Mutating a nanobody against an Activator of Hsp90 ATPase homologue domain

The target was the Activator of Hsp90 ATPase homologue 1/2-like C-terminal domain-containing protein from Acidobacteriota.

Target sequence: MRFDVTRSATLQIKIESDAAHIFEYLSDATKLSLWFPDQAVFEPQIGGRYHFRWKETAGLWSGVVTDFVRGSTLAFTWRPPDEPYETNVRFRLIPQSSETVVELTHSGFTSSGSLDKAIEAWRFYLQNLKSVMEEATDLRGRSNKRRSPAPVRPRRQRKAKA

Starting nanobody, numbered sequentially along the chain: QVQLVESGGGLVQAGDSLRLSCAASGRTFNILRYAWFRQAPGKEREFVAAIRRVDGKTYYADSVRGRFTISKDNAKNTVNLRMNSLKSEDTAIYYCAAVDGIVVVTSADPDDYDYWGQGTQVTVSS

Here is the predicted structure of the unmutated complex.
């Protein structure tokens, strides 16, 4: 098994809201559930633990908060159900006048295939965060084109995880 | 809505310089990144250069690094491509592109861009 090469991606999106308000949507369990997991438990502090659940999937995503600067930075470990390794998620908020750039870095992937799937999922969920905060519109479960699930290897992705 | 209009293309000789300009109008405040792409006959569009609006950081394809310079003029709301030491392989239609949704910071994928101009022809004769 080779874990000597890891990959990462950084994504950015602009949201017409201040950084403090956006940070609440990243770090409060009730607000997380408005755009990201269907159910969340989240302890908003370094060393805090979290659990996320999506209703159409088995198991829990879980991890530990590794960096926490209110209104600015949130980082946590990321372990999908039944996966043998962790990745790392980092949000950085860059305030700009009447809006904020939300920068997400997801790192620690051992393959480009798993990274590409994570990018696809993050494109959807970051867009949903923007939609919820700017237009009060939740894109999860809309009848439009199928959106990617959480940035995770689904329980049936055992062979795709190669 | 964002509209992009390229200008400055033309016929030049190898070794010459040329400056392309991309005029951006509409809701440009929301743009995260501008880019230039090019498409030679019979080939796919390929990335040339990009500039991030928020901090002006630039990115270049290896084939043009050191010869081409992308810049943004905020007063005129234009994105410029200065092309020096032109070669015959630089012959292509050059497109201005922009993204206002989500961008992978290092992506050179044309599918990541939301808005496109109609293009301007650059022809480099030997």
């Amino acid at each position: 098994m080779r874990f000597d090469v890891t990959r990462s991606a950084t994504l950015q999106i602009k949201i017409e809201s201040d950084a403090a308000h956006i940070f609440e949507y990243l770090s409060d369990a009730t607000k997380l559930s408005l755009w990201f997991p269907d159910q969340a438990v989240f302890e908003p502090q370094i060393g805090g633990r979290y659990h996320f659940r999506w209703k159409e999937t088995a198991g829990l995503w879980s991890g530990v908060v590794t960096d926490f600067v209110r209104g600015s930075t949130l980082a946590f470990t990321w372990r999908p159900p039944d996966e043998p390794y962790e990745t790392n998620v980092r949000f950085r908020l860059i305030p700009q006048s009447s809006e904020t750039v939300v920068e997400l870095t997801h790192s620690g992937f051992t393959s480009s295939g798993s990274l590409d799937k994570a990018i696809e999922a993050w494109r959807f969920y970051l867009q949903n965060l923007k939609s919820v905060m700017e237009e009060a519109t939740d894109l999860r479960g809309r009848s439009n084109k199928r959106r990617s699930p959480a940035p995770v290897r689904p329980r049936r992705q055992r062979k795709a995880k190669a | 809505q964002v509209q992009l209009v390229e200008s400055g293309g033309g016929l030049v000789q190898a070794g010459d310089s040329l400056r392309l300009s991309c005029a951006a109008s509409g809701r440009t405040f929301n743009i995260l990144r501008y880019a230039w792409f090019r498409q030679a006959p019979g080939k796919e569009r390929e990335f040339v250069a990009a500039i991030r609006r928020v901090d002006g950081k630039t990115y270049y394809a290896d084939s043009v690094r050191g010869r081409f310079t992308i810049s943004k003029d905020n007063a005129k709301n234009t994105v410029n491509l200065r092309m020096n030491s032109l070669k015959s392989e630089d012959t292509a239609i050059y497109y201005c592109a922009a993204v206002d949704g989500i961008v992978v910071v290092t992506s050179a994928d044309p599918d990541d861009y939301d808005y496109w101009g109609q293009g301007t022809q650059v022809t480099v004769s030997s």

All structures and changes in binding described here were computed predictions, not laboratory measurements.

Candidate 1, G101L in the nanobody's CDR3, was predicted to be deleterious relative to the starting design. Leucine added bulk and restricted the backbone where glycine had allowed flexibility. Neither the starting design nor the mutant could be placed reliably on the target, so no contact could explain the loss.

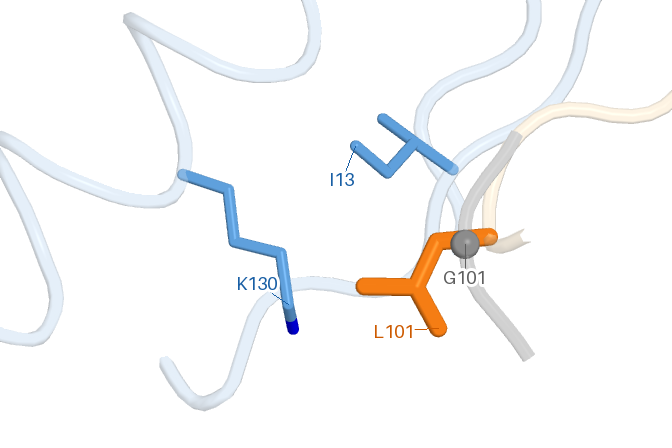
G101L near target Ile13 and Lys130, with the old side chain in gray, the new one in orange and target residues in blue. Dashes in these pictures mark polar contacts in a single prediction; the text goes by what most predictions agree on, which may be fewer bonds.

Candidate 2, V103K, was predicted to be deleterious. It exchanged a short, branched hydrophobic side chain in CDR3 for a long, positively charged one. The nanobody's position on the target stayed uncertain, and the valine was kept.

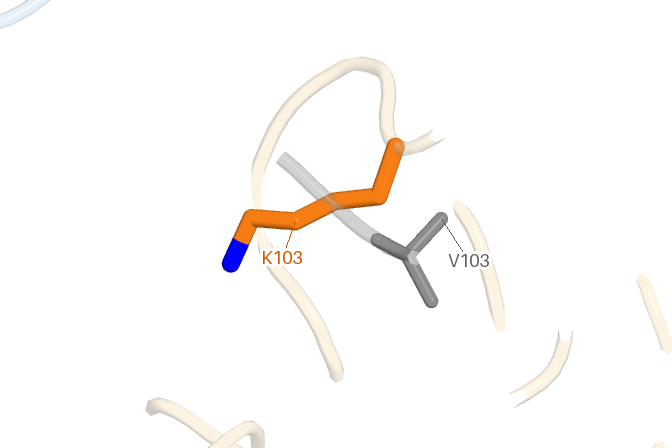
V103K, with the old binder laid onto the new pose and no target residue close enough to be drawn.

Candidate 3 combined D100E+V103I and was predicted to be deleterious. Both CDR3 mutations were conservative, each adding a carbon while preserving the acidic or hydrophobic character. No dependable binding mode emerged, and their effects could not be separated.

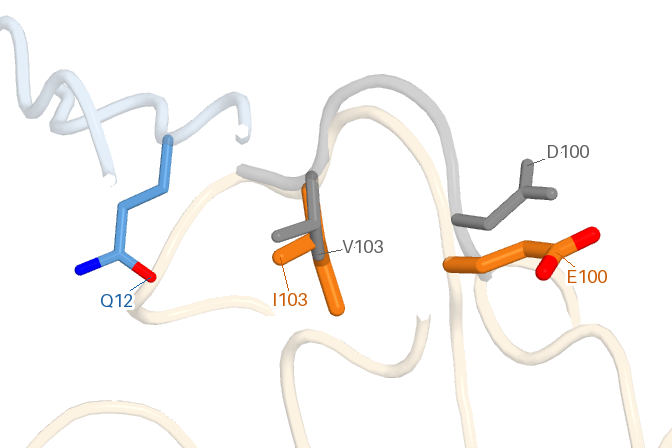
D100E+V103I, shown with target Gln12.

For candidate 4, D100E+G101L, the predicted effect was deleterious. Lengthening the neighbouring acid did not make leucine at binder position 101 an improvement on the starting design, and there was still no trustworthy interface to examine.

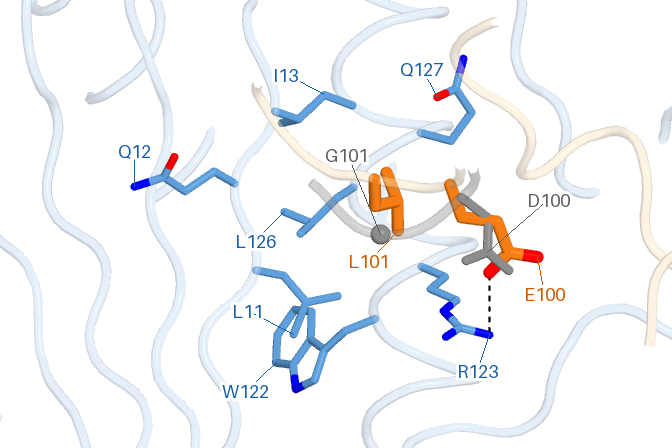
D100E+G101L near target Leu11, Ile13, Arg123 and Leu126, with the old binder laid onto the new pose.

Candidate 5, N30W+V54N+V103R+D112E, was predicted to be deleterious. It put a large aromatic group in CDR1, an amide in CDR2, and a positive charge and a longer acid in CDR3. The complex remained ill defined, and no single mutation could be blamed.

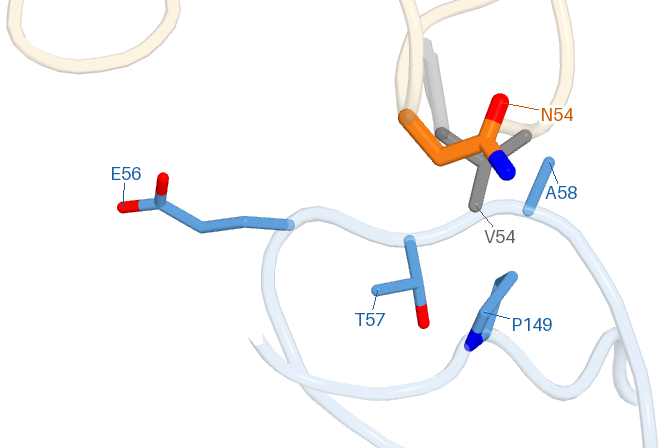
V54N near target Glu56, Thr57, Ala58 and Pro149, with the old binder laid onto the new pose.

Candidate 6 carried N30F+R52S+R53P+V104N, a set predicted to be deleterious. CDR2 lost two positive charges and acquired a rigid proline, CDR1 gained an aromatic ring, and CDR3 became more polar. With the placement still doubtful, the cause was unknown.

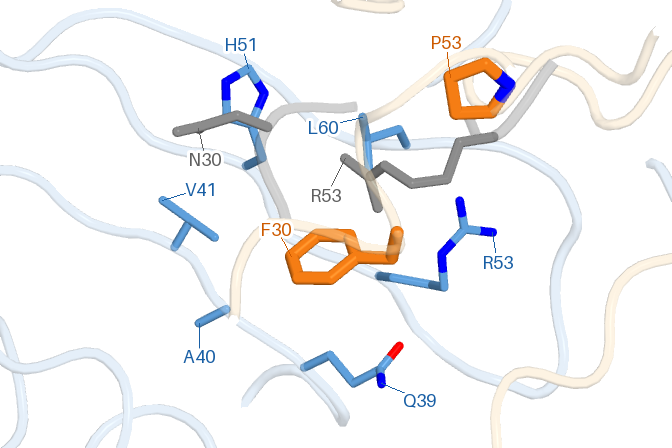
N30F+R53P near target Gln39, Val41, His51 and Leu60, with the old binder laid onto the new pose.

In candidate 7, V104Q+V105L was predicted to be deleterious. Both mutations removed CDR3 valines, whose branched side chains favor an extended backbone. Weakening that preference may have mattered, but the modelled complex was too uncertain to tell.

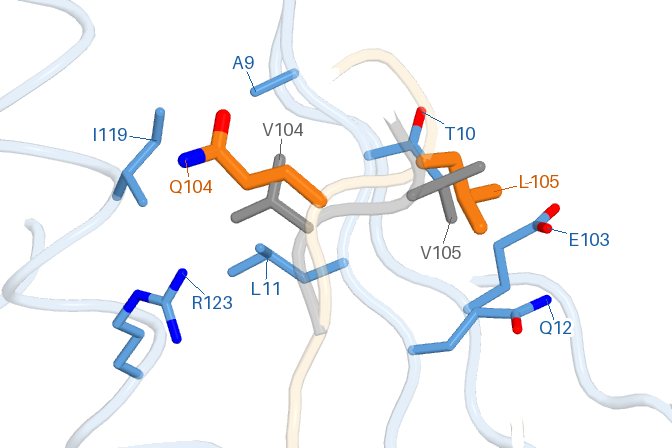
V104Q+V105L, shown with target Thr10, Leu11, Gln12, Ile119 and Arg123.

Candidate 8, R27Q+N30E+G101L+V104M, was predicted to be deleterious. It made CDR1 more negative and CDR3 bulkier without giving the nanobody a clear site. Every candidate containing G101L had now fared worse than the start, although only candidate 1 isolated it.

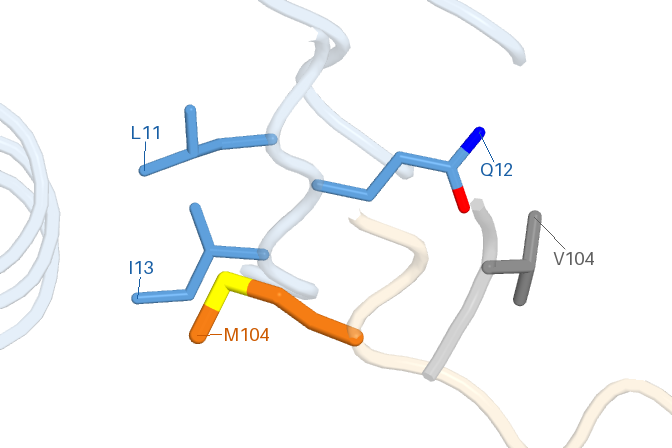
V104M beside target Leu11, Gln12 and Ile13, with the old binder laid onto the new pose.

The prediction for candidate 9, F29T+R52Y, was deleterious. An aromatic ring in CDR1 gave way to a small polar side chain, and a CDR2 arginine to an uncharged aromatic one. Again there were no reliable contacts to interpret. The starting sequence remained the best design so far.

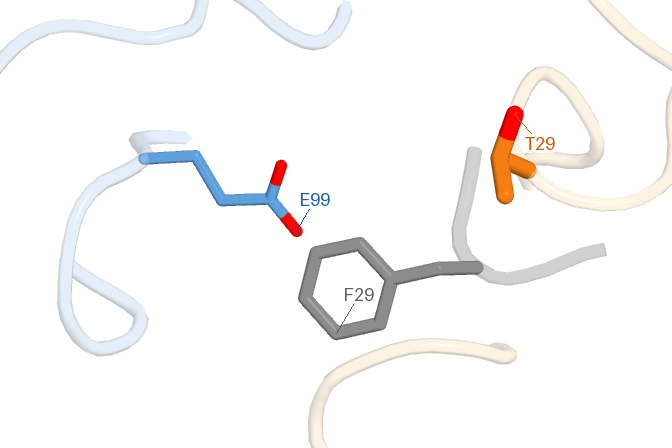
F29T, shown with target Glu99.

Candidate 10, R53L+D100E+I102V+Y113V, was predicted to be beneficial. The nanobody now took up a well-defined position where a target strand lay alongside a helix. Binder Val102, in CDR3, nestled against Leu11 and Ile13 of the strand and Arg123, Leu126 and Gln127 of the helix. The leucines and isoleucine offered a hydrophobic surface suited to valine, and the carbon stems of arginine and glutamine can extend such a surface.

Binder Leu53, Glu100 and Val113 made no consistent contact with the target. It was plausible that valine fitted this patch better than the larger isoleucine, but I102V was never tried alone, and the other mutations could have acted by shaping the loops. All four were carried forward in the new best design so far.

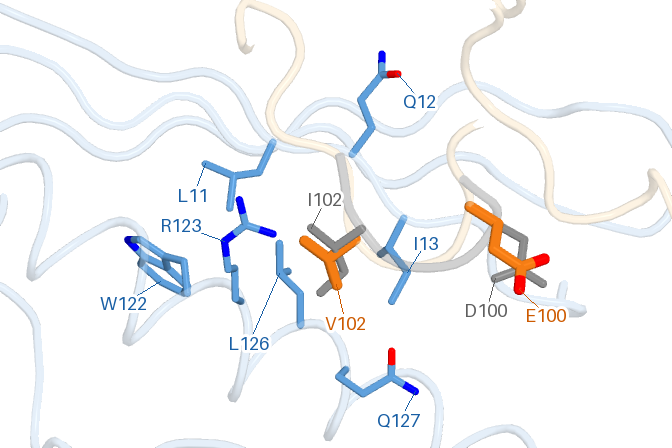
D100E+I102V, shown with target Leu11, Ile13, Arg123, Leu126 and Gln127.

Candidate 11 added L32Y in CDR1 and was predicted to be strongly deleterious. Binder Leu32 had rested against Gln12, Ile13 and Lys14 of the target strand. With tyrosine there, the nanobody no longer had a reliable placement. The longer, rigid ring and its hydroxyl probably did not fit where a medium-sized aliphatic side chain had lain close to the strand. Leu32 was retained.

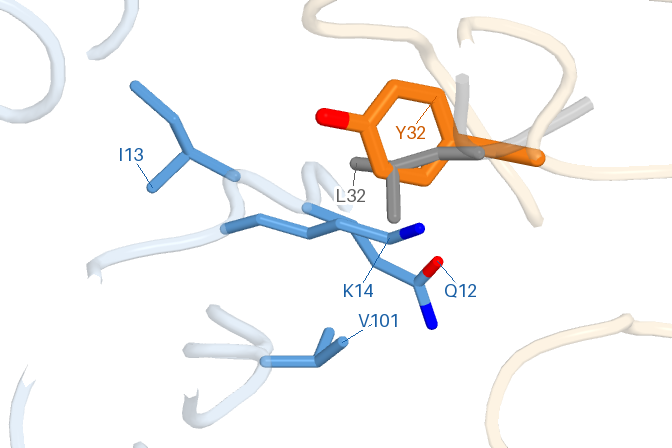
L32Y, shown with target Gln12, Ile13, Lys14 and Val101.

Candidate 12, F29S+D114T, was predicted to be strongly beneficial. In CDR1, binder Phe29 had made a backbone hydrogen bond with target Lys14 and leaned against target Glu16 and Glu99. Ser29 kept the hydrogen bond but gave up the glutamate contacts, and the nanobody shifted on the target. Binder position 114, in CDR3, had no persistent contact as either aspartate or threonine.

Acidic side chains are poor partners for the face of a phenyl ring, so removing the ring may have let the nanobody settle more favorably. F29T had also removed it in candidate 9 without benefit, but alongside R52Y and before there was a defined binding mode. An indirect contribution from D114T could not be excluded. Both mutations joined the best design so far.

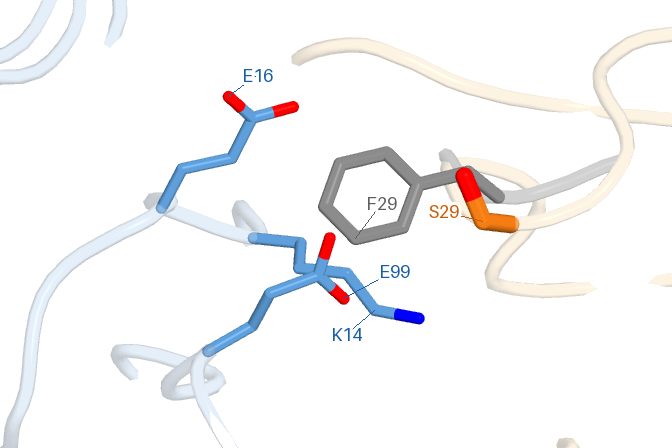
F29S, shown with target Lys14, Glu16 and Glu99.

In candidate 13, the CDR3 pair G101S+D112E was predicted to be strongly deleterious. Binder Gly101 had only grazed target Gln12 and Ile13, while binder Asp112 had formed a salt bridge with Arg123 on the target helix. After the mutations, the binding mode became uncertain. Serine may have crowded the strand or disfavored a backbone shape open to glycine. Glutamate kept the charge, but its extra length may have misplaced the carboxylate. Either or both could have been responsible, and neither was kept.

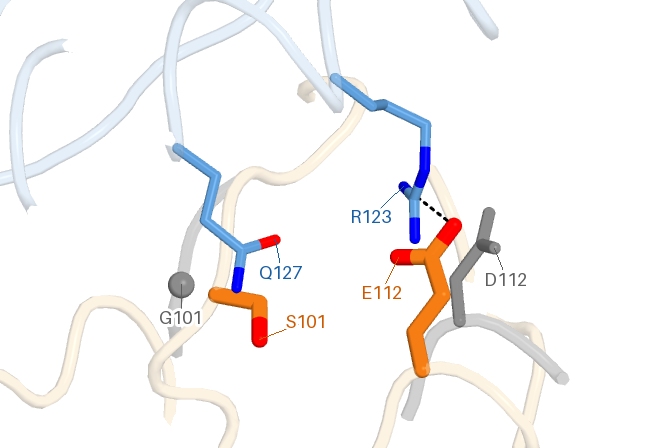
G101S+D112E, shown with target Arg123 and Gln127.

Candidate 14, R52S in CDR2, was predicted to be beneficial. Binder Arg52 had made only glancing contact with target Gln12 and Glu103, with no salt bridge to the glutamate. Ser52 still brushed Gln12. Nearby, binder Val54 lost its contact with target Ile94 and came to lie against Gln12.

Trimming a long side chain that did little at the interface may have allowed CDR2 to sit better against the strand. The same mutation had been part of the deleterious candidate 6, but with three others and on the starting sequence. Here it was isolated, and it was carried into the best design so far.

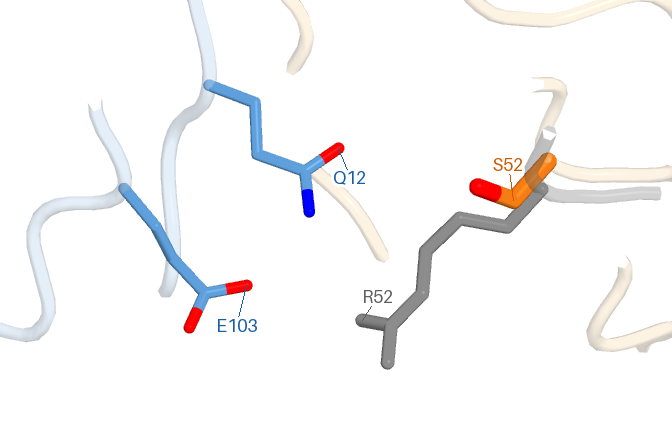
R52S, shown with target Gln12 and Glu103.

Candidate 15 introduced L32S+V54E+V104Y+D112V and was predicted to be strongly deleterious. Each mutation replaced an interface residue. Binder Leu32 had covered the target strand from Gln12 to Lys14, Val54 had touched target Gln12 and Val101, Val104 had rested on target Leu11, and Asp112 had paired with target Arg123. The mutations made hydrophobic side chains polar or charged at 32 and 54, added a bulky ring at 104 and removed the salt bridge's negative charge. The nanobody lost its defined placement, though the damage could not be apportioned. The set was discarded.

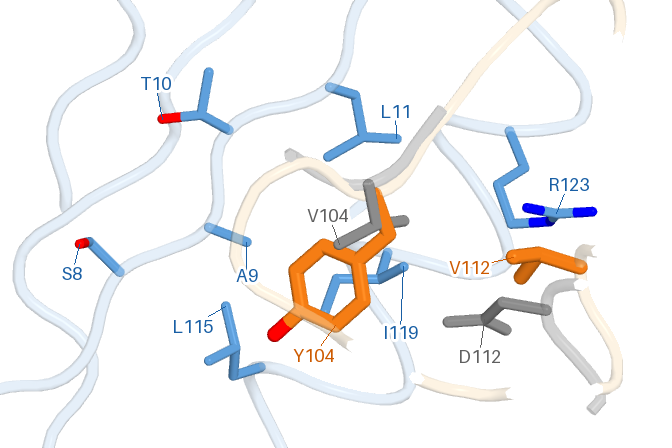
V104Y+D112V, shown with target Thr10, Leu11, Leu115, Ile119 and Arg123.

Candidate 16, V104D in CDR3, was predicted to be neutral. Aspartate lay against target Leu11 as valine had, and binder Val102 gained a backbone hydrogen bond with target Arg123. That bond may have offset the cost of putting a charge beside a leucine. The position evidently did not require a hydrophobic side chain, but the mutation offered no clear gain, and Val104 stayed.

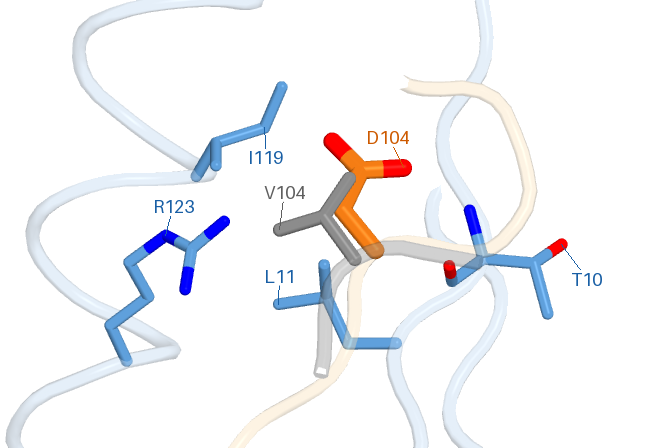
V104D, shown with target Thr10, Leu11, Ile119 and Arg123.

The best design overall was candidate 14, which carried F29S+R52S+R53L+D100E+I102V+Y113V+D114T. It had a confidently modelled interface and was predicted to bind far better than the starting nanobody.

Final sequence: QVQLVESGGGLVQAGDSLRLSCAASGRTSNILRYAWFRQAPGKEREFVAAISLVDGKTYYADSVRGRFTISKDNAKNTVNLRMNSLKSEDTAIYYCAAVEGVVVVTSADPDDVTYWGQGTQVTVSS

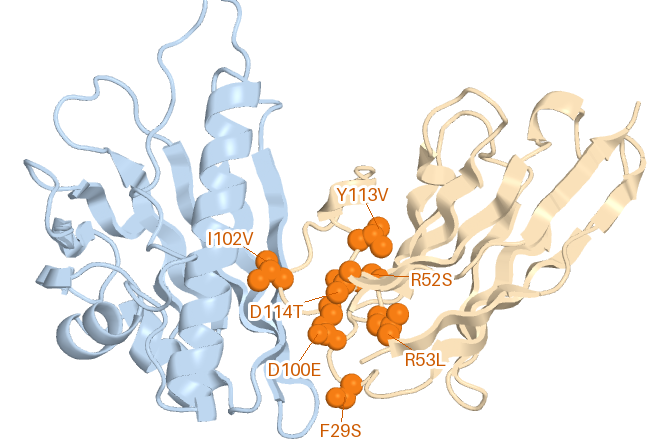
The whole final complex, with the target in pale blue, the binder in pale orange and side chains that differ from the start as orange spheres.

The predictions favored a binder that laid CDR3 along the target strand running from Thr10 to Lys14 while also reaching the adjacent helix. Binder Val103 and Val105 made backbone-to-backbone hydrogen bonds with target Gln12 and Thr10, respectively, and Val105 also pressed against both residues. Valine's preference for extended backbones suited this pairing. A compact hydrophobic side chain at binder position 102 met the patch formed by target Leu11, Ile13 and Leu126, and an aspartate at 112 supplied the salt bridge to target Arg123. Position 104 accepted either valine or aspartate.

Around that core, the predictions favored modest side chains in the other loops: leucine at 32 against the strand, valine at 54 against target Gln12 and Val101, and serine in place of arginine at 52. Serine at 29, introduced together with threonine at 114, was enough to keep the backbone hydrogen bond with target Lys14.

The clearest mutation to avoid was tyrosine at binder position 32. Leucine at 101 and lysine at 103 were also disfavored individually in the starting design, and every combination that replaced Gly101 or Asp112 fared worse. Overall, the predictions favored close backbone pairing, supported by compact aliphatic side chains and a short acid, over added bulk at the interface.